We began with a 64-residue minibinder set against ribosome-binding factor A from Alphaproteobacteria. Every structure and every change in binding described here was predicted by computation, and none was observed in an experiment.

The target sequence: MGKTAGKMPSQRQLRVAEEIRHALVNIFQRGELRDPQLANISVTVSEVRVSPDLKKAIAFVTPFGGGEAEPLITAMGRATPFIRHRLGQELTLKFVPTISFQADHSFDYAERISEVLRSAVSGSKR

The starting binder: QPLISFNYPELEKIAQKIVEYIKKNPNASKKELIEAAEKLAESFPYPKERKLLIQPFKKVLEEQ

Predicted structure:
């Protein structure tokens, strides 16, 4: 599945990413995180991406109910050593990737892009 | 800039190229505009970034 850009994720990257996404969902649903900011919050894991060498992963997350993302990301940062340990128990991978968490800001980005494009389409006098 | 991160500056850069295409092609049809935007969006390896360009653009064009 390689394309001319050489940037497309491999089948192995996609498979490992989906395994991590499923494992993260299970870890969060079981309520094993002790952090008070995480214990009572449902977290959506919208996407996981894994580096080509399979050593790094990024999970994109949002809080259920649309709360502030920054406290969630900070709390997940504190919980990362525990989460990585649990991933090692859930996954069949030889090496567990270093994992980090980013807020999924897709809605905010889509609004900003729409504004830029709408201005251009309106200004073109079609 | 790791390949796996979400790269908002690059997303904005491609959006501006779409803007330039619109300005240079005042007679282009909506279909032609969408096809050009899709081609520019091919620079992103992940569907998430491509959708964030193309879906809003299609919606904006429908408002016309």
């Amino acid at each position: 599945m390689g394309k001319t850009a050489g940037k497309m994720p491999s089948q192995r990257q996609l498979r490992v990413a989906e395994e991590i996404r499923h494992a993260l969902v299970n870890i969060f649903q079981r309520g094993e995180l002790r952090d008070p900011q995480l214990a009572n919050i449902s977290v959506t894991v919208s996407e996981v991406r894994v580096s080509p060498d399979l050593k790094k992963a990024i999970a994109f997350v949002t809080p259920f109910g649309g709360g502030e993302a920054e406290p969630l990301i900070t709390a997940m940062g504190r919980a990362t050593p525990f989460i990585r340990h649990r991933l090692g128990q859930e996954l069949t991978l030889k090496f567990v990737p270093t994992i980090s968490f980013q807020a999924d800001h897709s809605f905010d980005y889509a609004e900003r892009i729409s504004e830029v494009l709408r201005s251009a389409v309106s200004g073109s006098k079609r | 800039q790791p390949l796996i991160s979400f790269n908002y500056p690059e997303l904005e850069k491609i959006a501006q190229k779409i803007v330039e295409y619109i300005k240079k092609n005042p007679n282009a049809s909506k279909k032609e505009l969408i096809e050009a935007a899709e081609k520019l969006a091919e620079s992103f390896p992940y569907p998430k970034e491509r959708k964030l360009l193309i879906q809003p653009f299609k919606k904006v064009l429908e408002e016309q």

The binder covered two neighboring surfaces. Its first and third helices laid mostly hydrophobic side chains along the target helix running through Tyr109, Ile113, Leu117 and Val121. Its loops carried Ile4, Phe6 and Tyr46 to the target's strands, around Arg49 and Phe60. Binder Lys48, Glu49 and Glu63 added salt bridges. Each variant was built on the best design so far, the incumbent, and compared with it.

## Variant 1: Y46E

The replacement Y46E scored far below the starting design. Binder Tyr46 had rested against target Pro9 and Arg49, and with glutamate there, the binder could not be placed reliably. You might expect an acid to suit a nearby arginine, but charge apparently could not substitute for the ring.

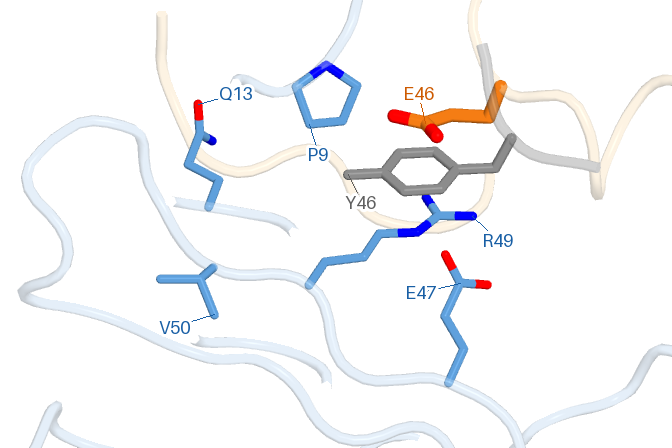
Y46E, with the old side chain in gray, the new one in orange, and target Pro9, Gln13, Glu47, Arg49 and Val50 in blue. Here and below, any dashes link polar atoms that lie close in one sampled model; the discussion ignores those that don't recur across predictions.

## Variant 2: Y46T

Y46T was predicted to weaken binding greatly. Again, no dependable arrangement of the complex emerged. Threonine kept a hydroxyl but lacked the broad aromatic face that can lie against proline and arginine, which suggested that this face mattered.

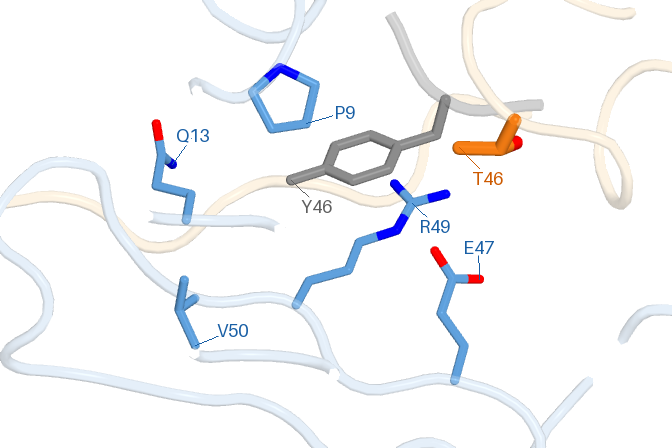
Y46T beside target Pro9, Glu47 and Arg49.

## Variant 3: E12F/K48M

The pair E12F/K48M was favored by the calculation and became the incumbent. Lys48, in the binder's third helix, had formed salt bridges with target Glu47 and Asp104 and a hydrogen bond with Ser106. Methionine instead lay against target Glu47 and Phe60, with a backbone hydrogen bond to Glu47, which binder Pro47 now also touched. In the first helix, Glu12 had lacked a steady partner, while phenylalanine grazed target Val116.

Nonpolar contact may have outweighed the lost salt bridges, though neither replacement could be credited separately. Both were carried forward.

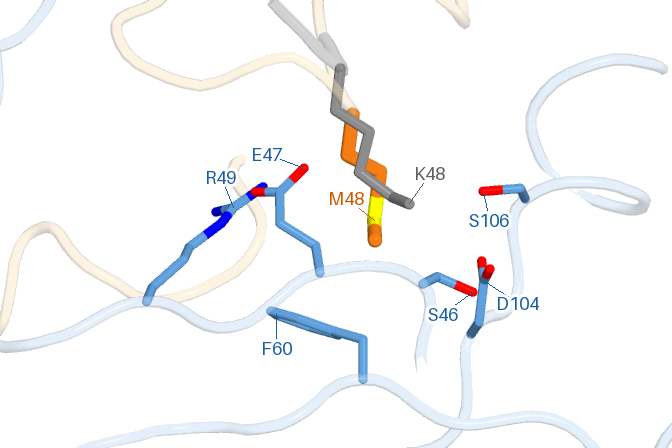
K48M among target Glu47, Phe60, Asp104 and Ser106.

## Variant 4: Y46S

Y46S scored far below the new incumbent. With serine replacing the ring that had met target Pro9 and Arg49, the binder's position became uncertain. So small a side chain probably left this loop without its anchor.

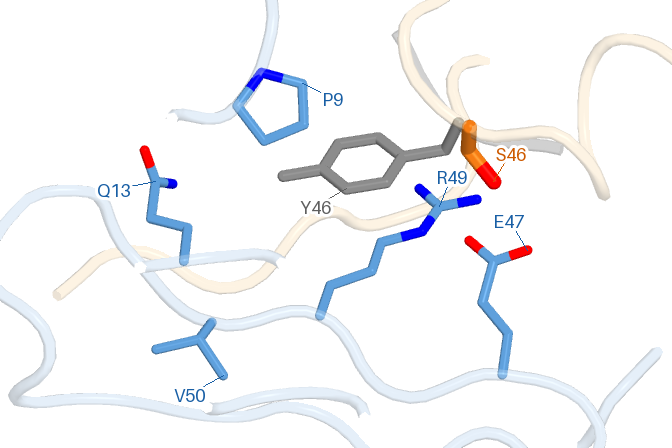
Y46S laid onto the earlier design's pose, near target Pro9 and Arg49.

## Variant 5: F6Y/E63N

The calculation strongly disfavored F6Y/E63N. Binder Phe6 had touched target Phe60 and Tyr109; tyrosine kept Phe60 but traded Tyr109 for Arg49 and Asp104. In the third helix, neutral Asn63 gave up the salt bridge to target Arg118. Binder Pro47 and Met48 also lost hold of target Glu47. Both surfaces were disturbed, so either replacement could have been responsible.

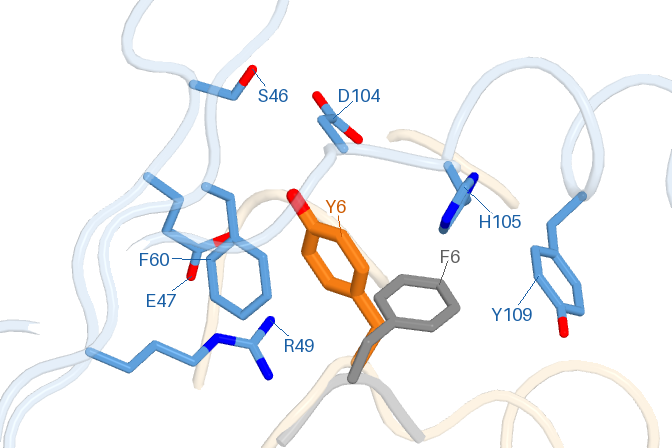
F6Y with target Arg49, Phe60, Asp104 and Tyr109.

## Variant 6: Y8L/Y46E

Together, Y8L/Y46E were predicted to diminish binding sharply. Binder Tyr8 had leaned on target Tyr109, and Tyr46 on target Pro9 and Arg49, but the variant found no trustworthy placement. Because Y46E alone had done the same to the starting design, we learned little about leucine at position 8.

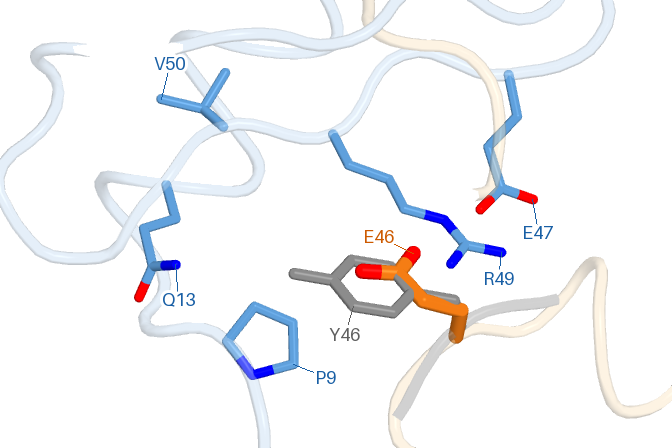
Y46E superimposed on the earlier design's pose, with target Pro9, Gln13 and Arg49.

## Variant 7: P56F/V60D

P56F/V60D, both in the binder's third helix, scored far below the incumbent. Pro56 had fitted against target Ala110, Ile113 and Ser114; phenylalanine reached Phe107 but left Ile113, which binder Leu53 picked up. Asp60 gained a salt bridge to target Arg118 while losing valine's contacts with Ser114 and Val121. Farther away, binder Ile4 lost its backbone hydrogen bond to target Arg49. Added bulk, added charge or both may have unsettled the whole fit.

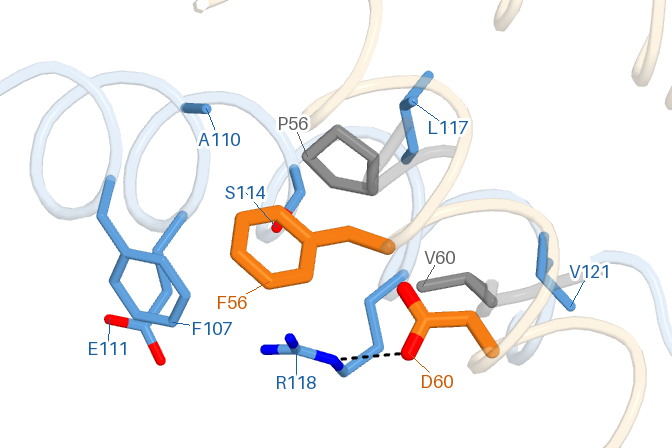
P56F and V60D facing target Phe107, Ala110, Ser114, Arg118 and Val121.

## Variant 8: L53G

L53G was predicted to weaken binding. Binder Leu53 had only brushed target Ile113 and Leu117, and glycine made no lasting contact. Some contacts appeared elsewhere, while binder Pro56 lost target Ser114. Since glycine tends to destabilize helices, the cost may have come from loosening the binder's third helix.

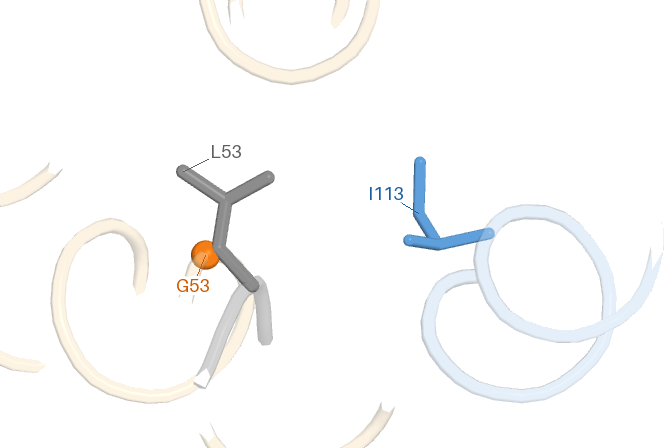
L53G next to target Ile113.

## Variant 9: F6T/S43Y

F6T/S43Y was disfavored by the calculation. In the binder's second helix, Ser43 had just reached target Lys3, whereas tyrosine lay along Lys3, Thr4 and Ala5, with a hydrogen bond between its backbone and that of Ala5. However, binder Thr6 kept target Phe60 without Tyr109, and binder Ile4 lost its packing against Arg49, Val50 and Ser51. Gains near the target's N-terminus apparently did not repay those losses.

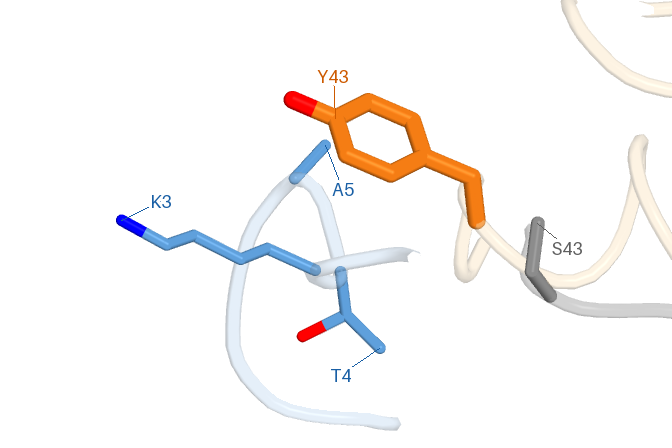
S43Y alongside target Lys3, Thr4 and Ala5.

## Variant 10: Y46E

Y46E, now applied alone to the design carrying E12F/K48M, scored far below it. Once more, removing the ring from target Pro9 and Arg49 left the complex poorly defined. The retained replacements had evidently not made binder Tyr46 dispensable.

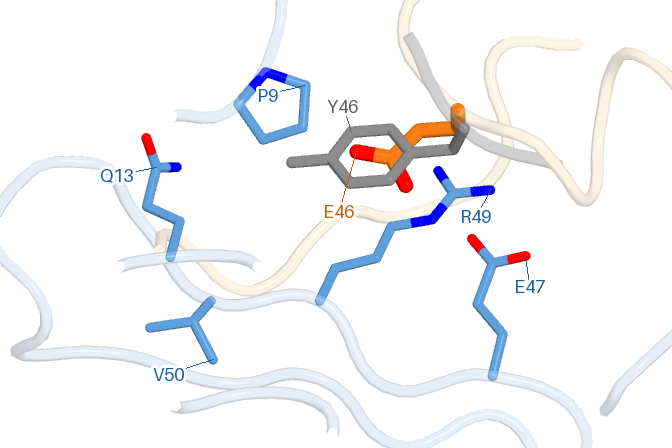
Y46E overlaid on the earlier design's pose, beside target Pro9, Glu47 and Arg49.

## Variant 11: E10D/E42V

E10D/E42V scored about level with the incumbent and was not kept. In the binder's first helix, Asp10 made a salt bridge to target Lys7 where glutamate had had no regular partner. In the second, Val42 dropped a glancing contact with target Lys3. An extra salt bridge can be worth little, perhaps because water competes for exposed charges.

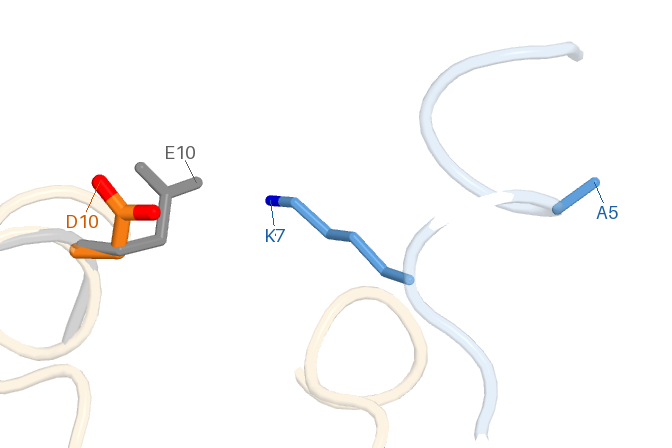
E10D near target Ala5 and Lys7.

## Variant 12: I4F/F44L

For I4F/F44L, the prediction was greatly diminished binding. Binder Ile4 had nestled against target Arg49, Val50, Ser51, Ala57 and Ile58. Phenylalanine kept these and added Lys56, but lost the backbone hydrogen bond to Arg49. Binder Phe6 and Leu52 also parted from target Tyr109.

Binder Phe44, in a loop, had made no consistent target contact, and leucine merely skimmed target Met8. The ring at position 4 may have displaced the backbone, although Leu44 could also have altered the binder's own packing.

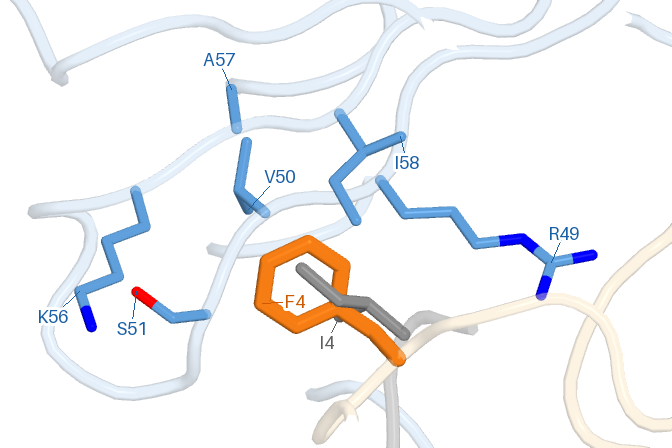
I4F against target Arg49, Val50, Ser51, Lys56 and Ile58.

## Variant 13: E42R

E42R left predicted binding essentially unchanged, and the incumbent stayed. Binder Glu42's faint contact with target Lys3 disappeared, and arginine found no stable partner. Having tolerated both valine and a charge reversal, this position seemed peripheral.

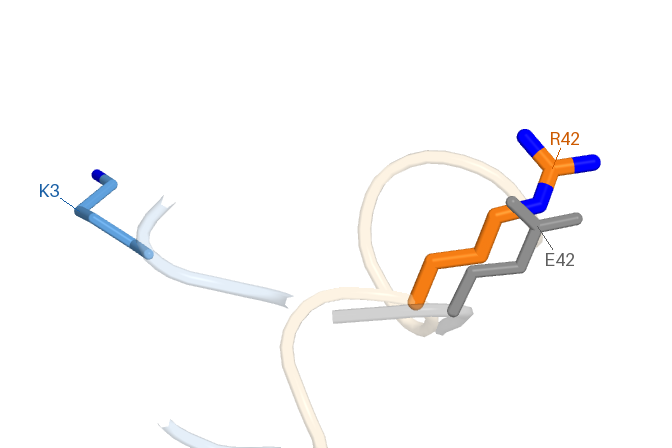
E42R with target Lys3.

## Variant 14: I4Y

I4Y scored below the incumbent. Tyrosine only grazed target Arg49, giving up isoleucine's backbone hydrogen bond and its seat on the strands, and binder Pro47 lost target Glu47. This lone replacement supported the idea that an aromatic ring fitted poorly at position 4.

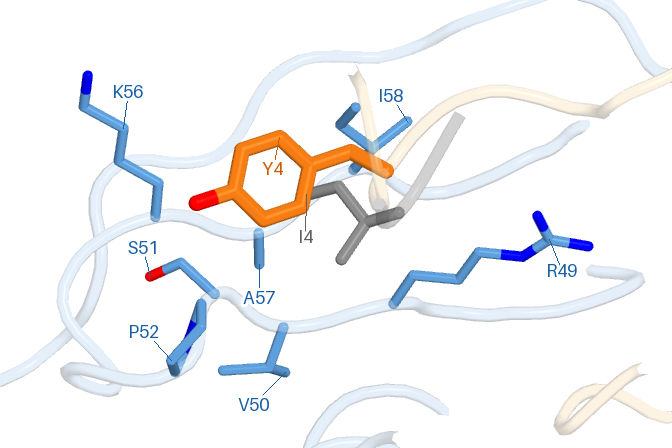
I4Y beside target Arg49, Val50, Ser51 and Ile58.

## Variant 15: Y46S/V60E

Y46S/V60E was heavily disfavored by the calculation. Binder Tyr46 had met target Pro9 and Arg49, and Val60 had met target Ser114, Arg118 and Val121; afterward, the binder had no convincing position. Y46S alone had been enough for that, so the effect of Glu60 remained unknown.

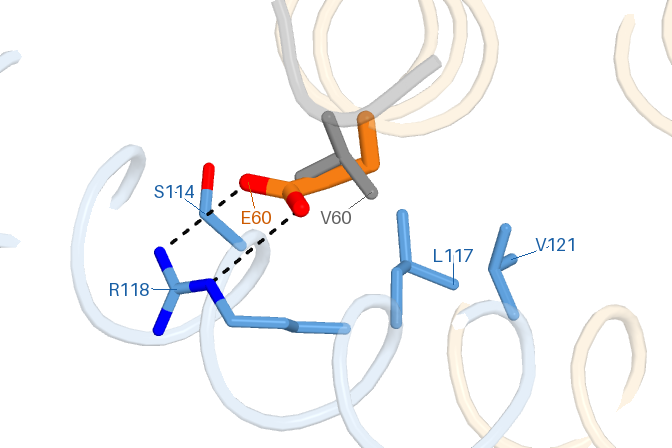
V60E among target Ser114, Leu117, Arg118 and Val121.

## Variant 16: I18M

I18M was predicted to strengthen binding and was carried into a new incumbent. In the binder's first helix, methionine touched target Leu117, just as isoleucine had. The gains were nearby, where binder Ala15 met target Ile113 and binder Val19 met target Val116. A flexible, unbranched side chain may have let the helices settle together more closely.

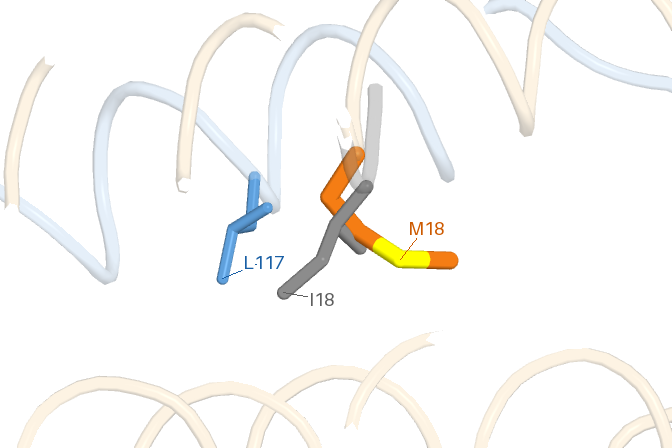
I18M next to target Leu117.

## Variant 17: F6Q/M48W

F6Q/M48W scored far below that incumbent. Binder Gln6 stayed against target Phe60 and hydrogen-bonded to Glu47, Asp104 and the backbone of His105, but lost Tyr109. Binder Trp48 still touched target Glu47, without methionine's backbone hydrogen bond or its contact with Phe60.

Binder Asn7 and Tyr8 gained hydrogen bonds, while Ile4 lost its own to target Arg49, and binder Phe12 and Ala15 left the target helix. The new polar contacts apparently could not make up for the disrupted fit, whichever replacement caused it.

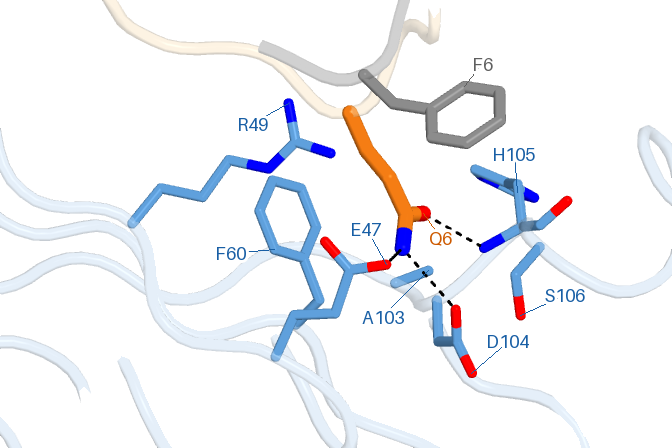
F6Q surrounded by target Glu47, Phe60, Asp104 and His105.

## The resulting design

The best design overall carried E12F/I18M/K48M. It scored far above the start, and its interface was predicted with confidence.

Its sequence: QPLISFNYPELFKIAQKMVEYIKKNPNASKKELIEAAEKLAESFPYPMERKLLIQPFKKVLEEQ

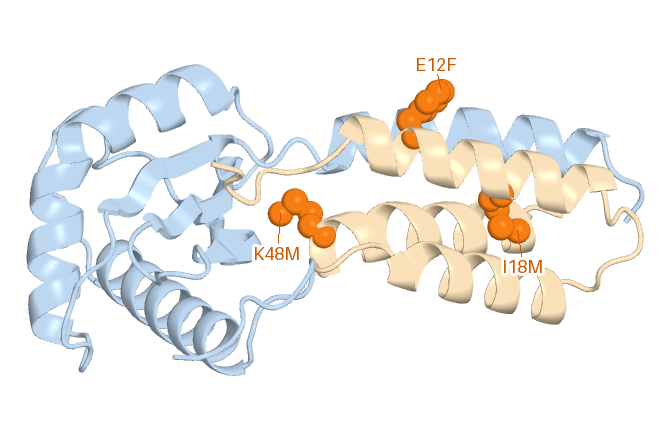
The whole final complex, with the target in pale blue, the binder in pale orange, and the side chains changed by E12F/I18M/K48M as orange spheres.

So what did this target want? Around its Arg49, the predictions favored a binder with tyrosine at position 46, also covering target Pro9, and isoleucine at position 4, with its backbone hydrogen bond intact. Binder Glu49 supplied a salt bridge there but was never varied. Against target Phe60, the favored design placed Phe6 and Met48, although those positions were changed only in pairs.

Along the target helix, the predictions favored a hydrophobic face: methionine at binder position 18, accompanied by Phe12, Val19, Leu52 and Phe57, with compact Pro56 and Val60, and acidic Glu63 facing target Arg118.

They argued most clearly against small polar or acidic residues at binder position 46, and also against aromatic rings at 4 and glycine at 53. More tentatively, they disfavored more polar residues at 6, extra bulk at 48 or 56, and an acid at 60. New contacts near the target's N-terminus came with no net predicted gain, whereas the favored variants kept the loop anchors and extended the nonpolar contact beside them.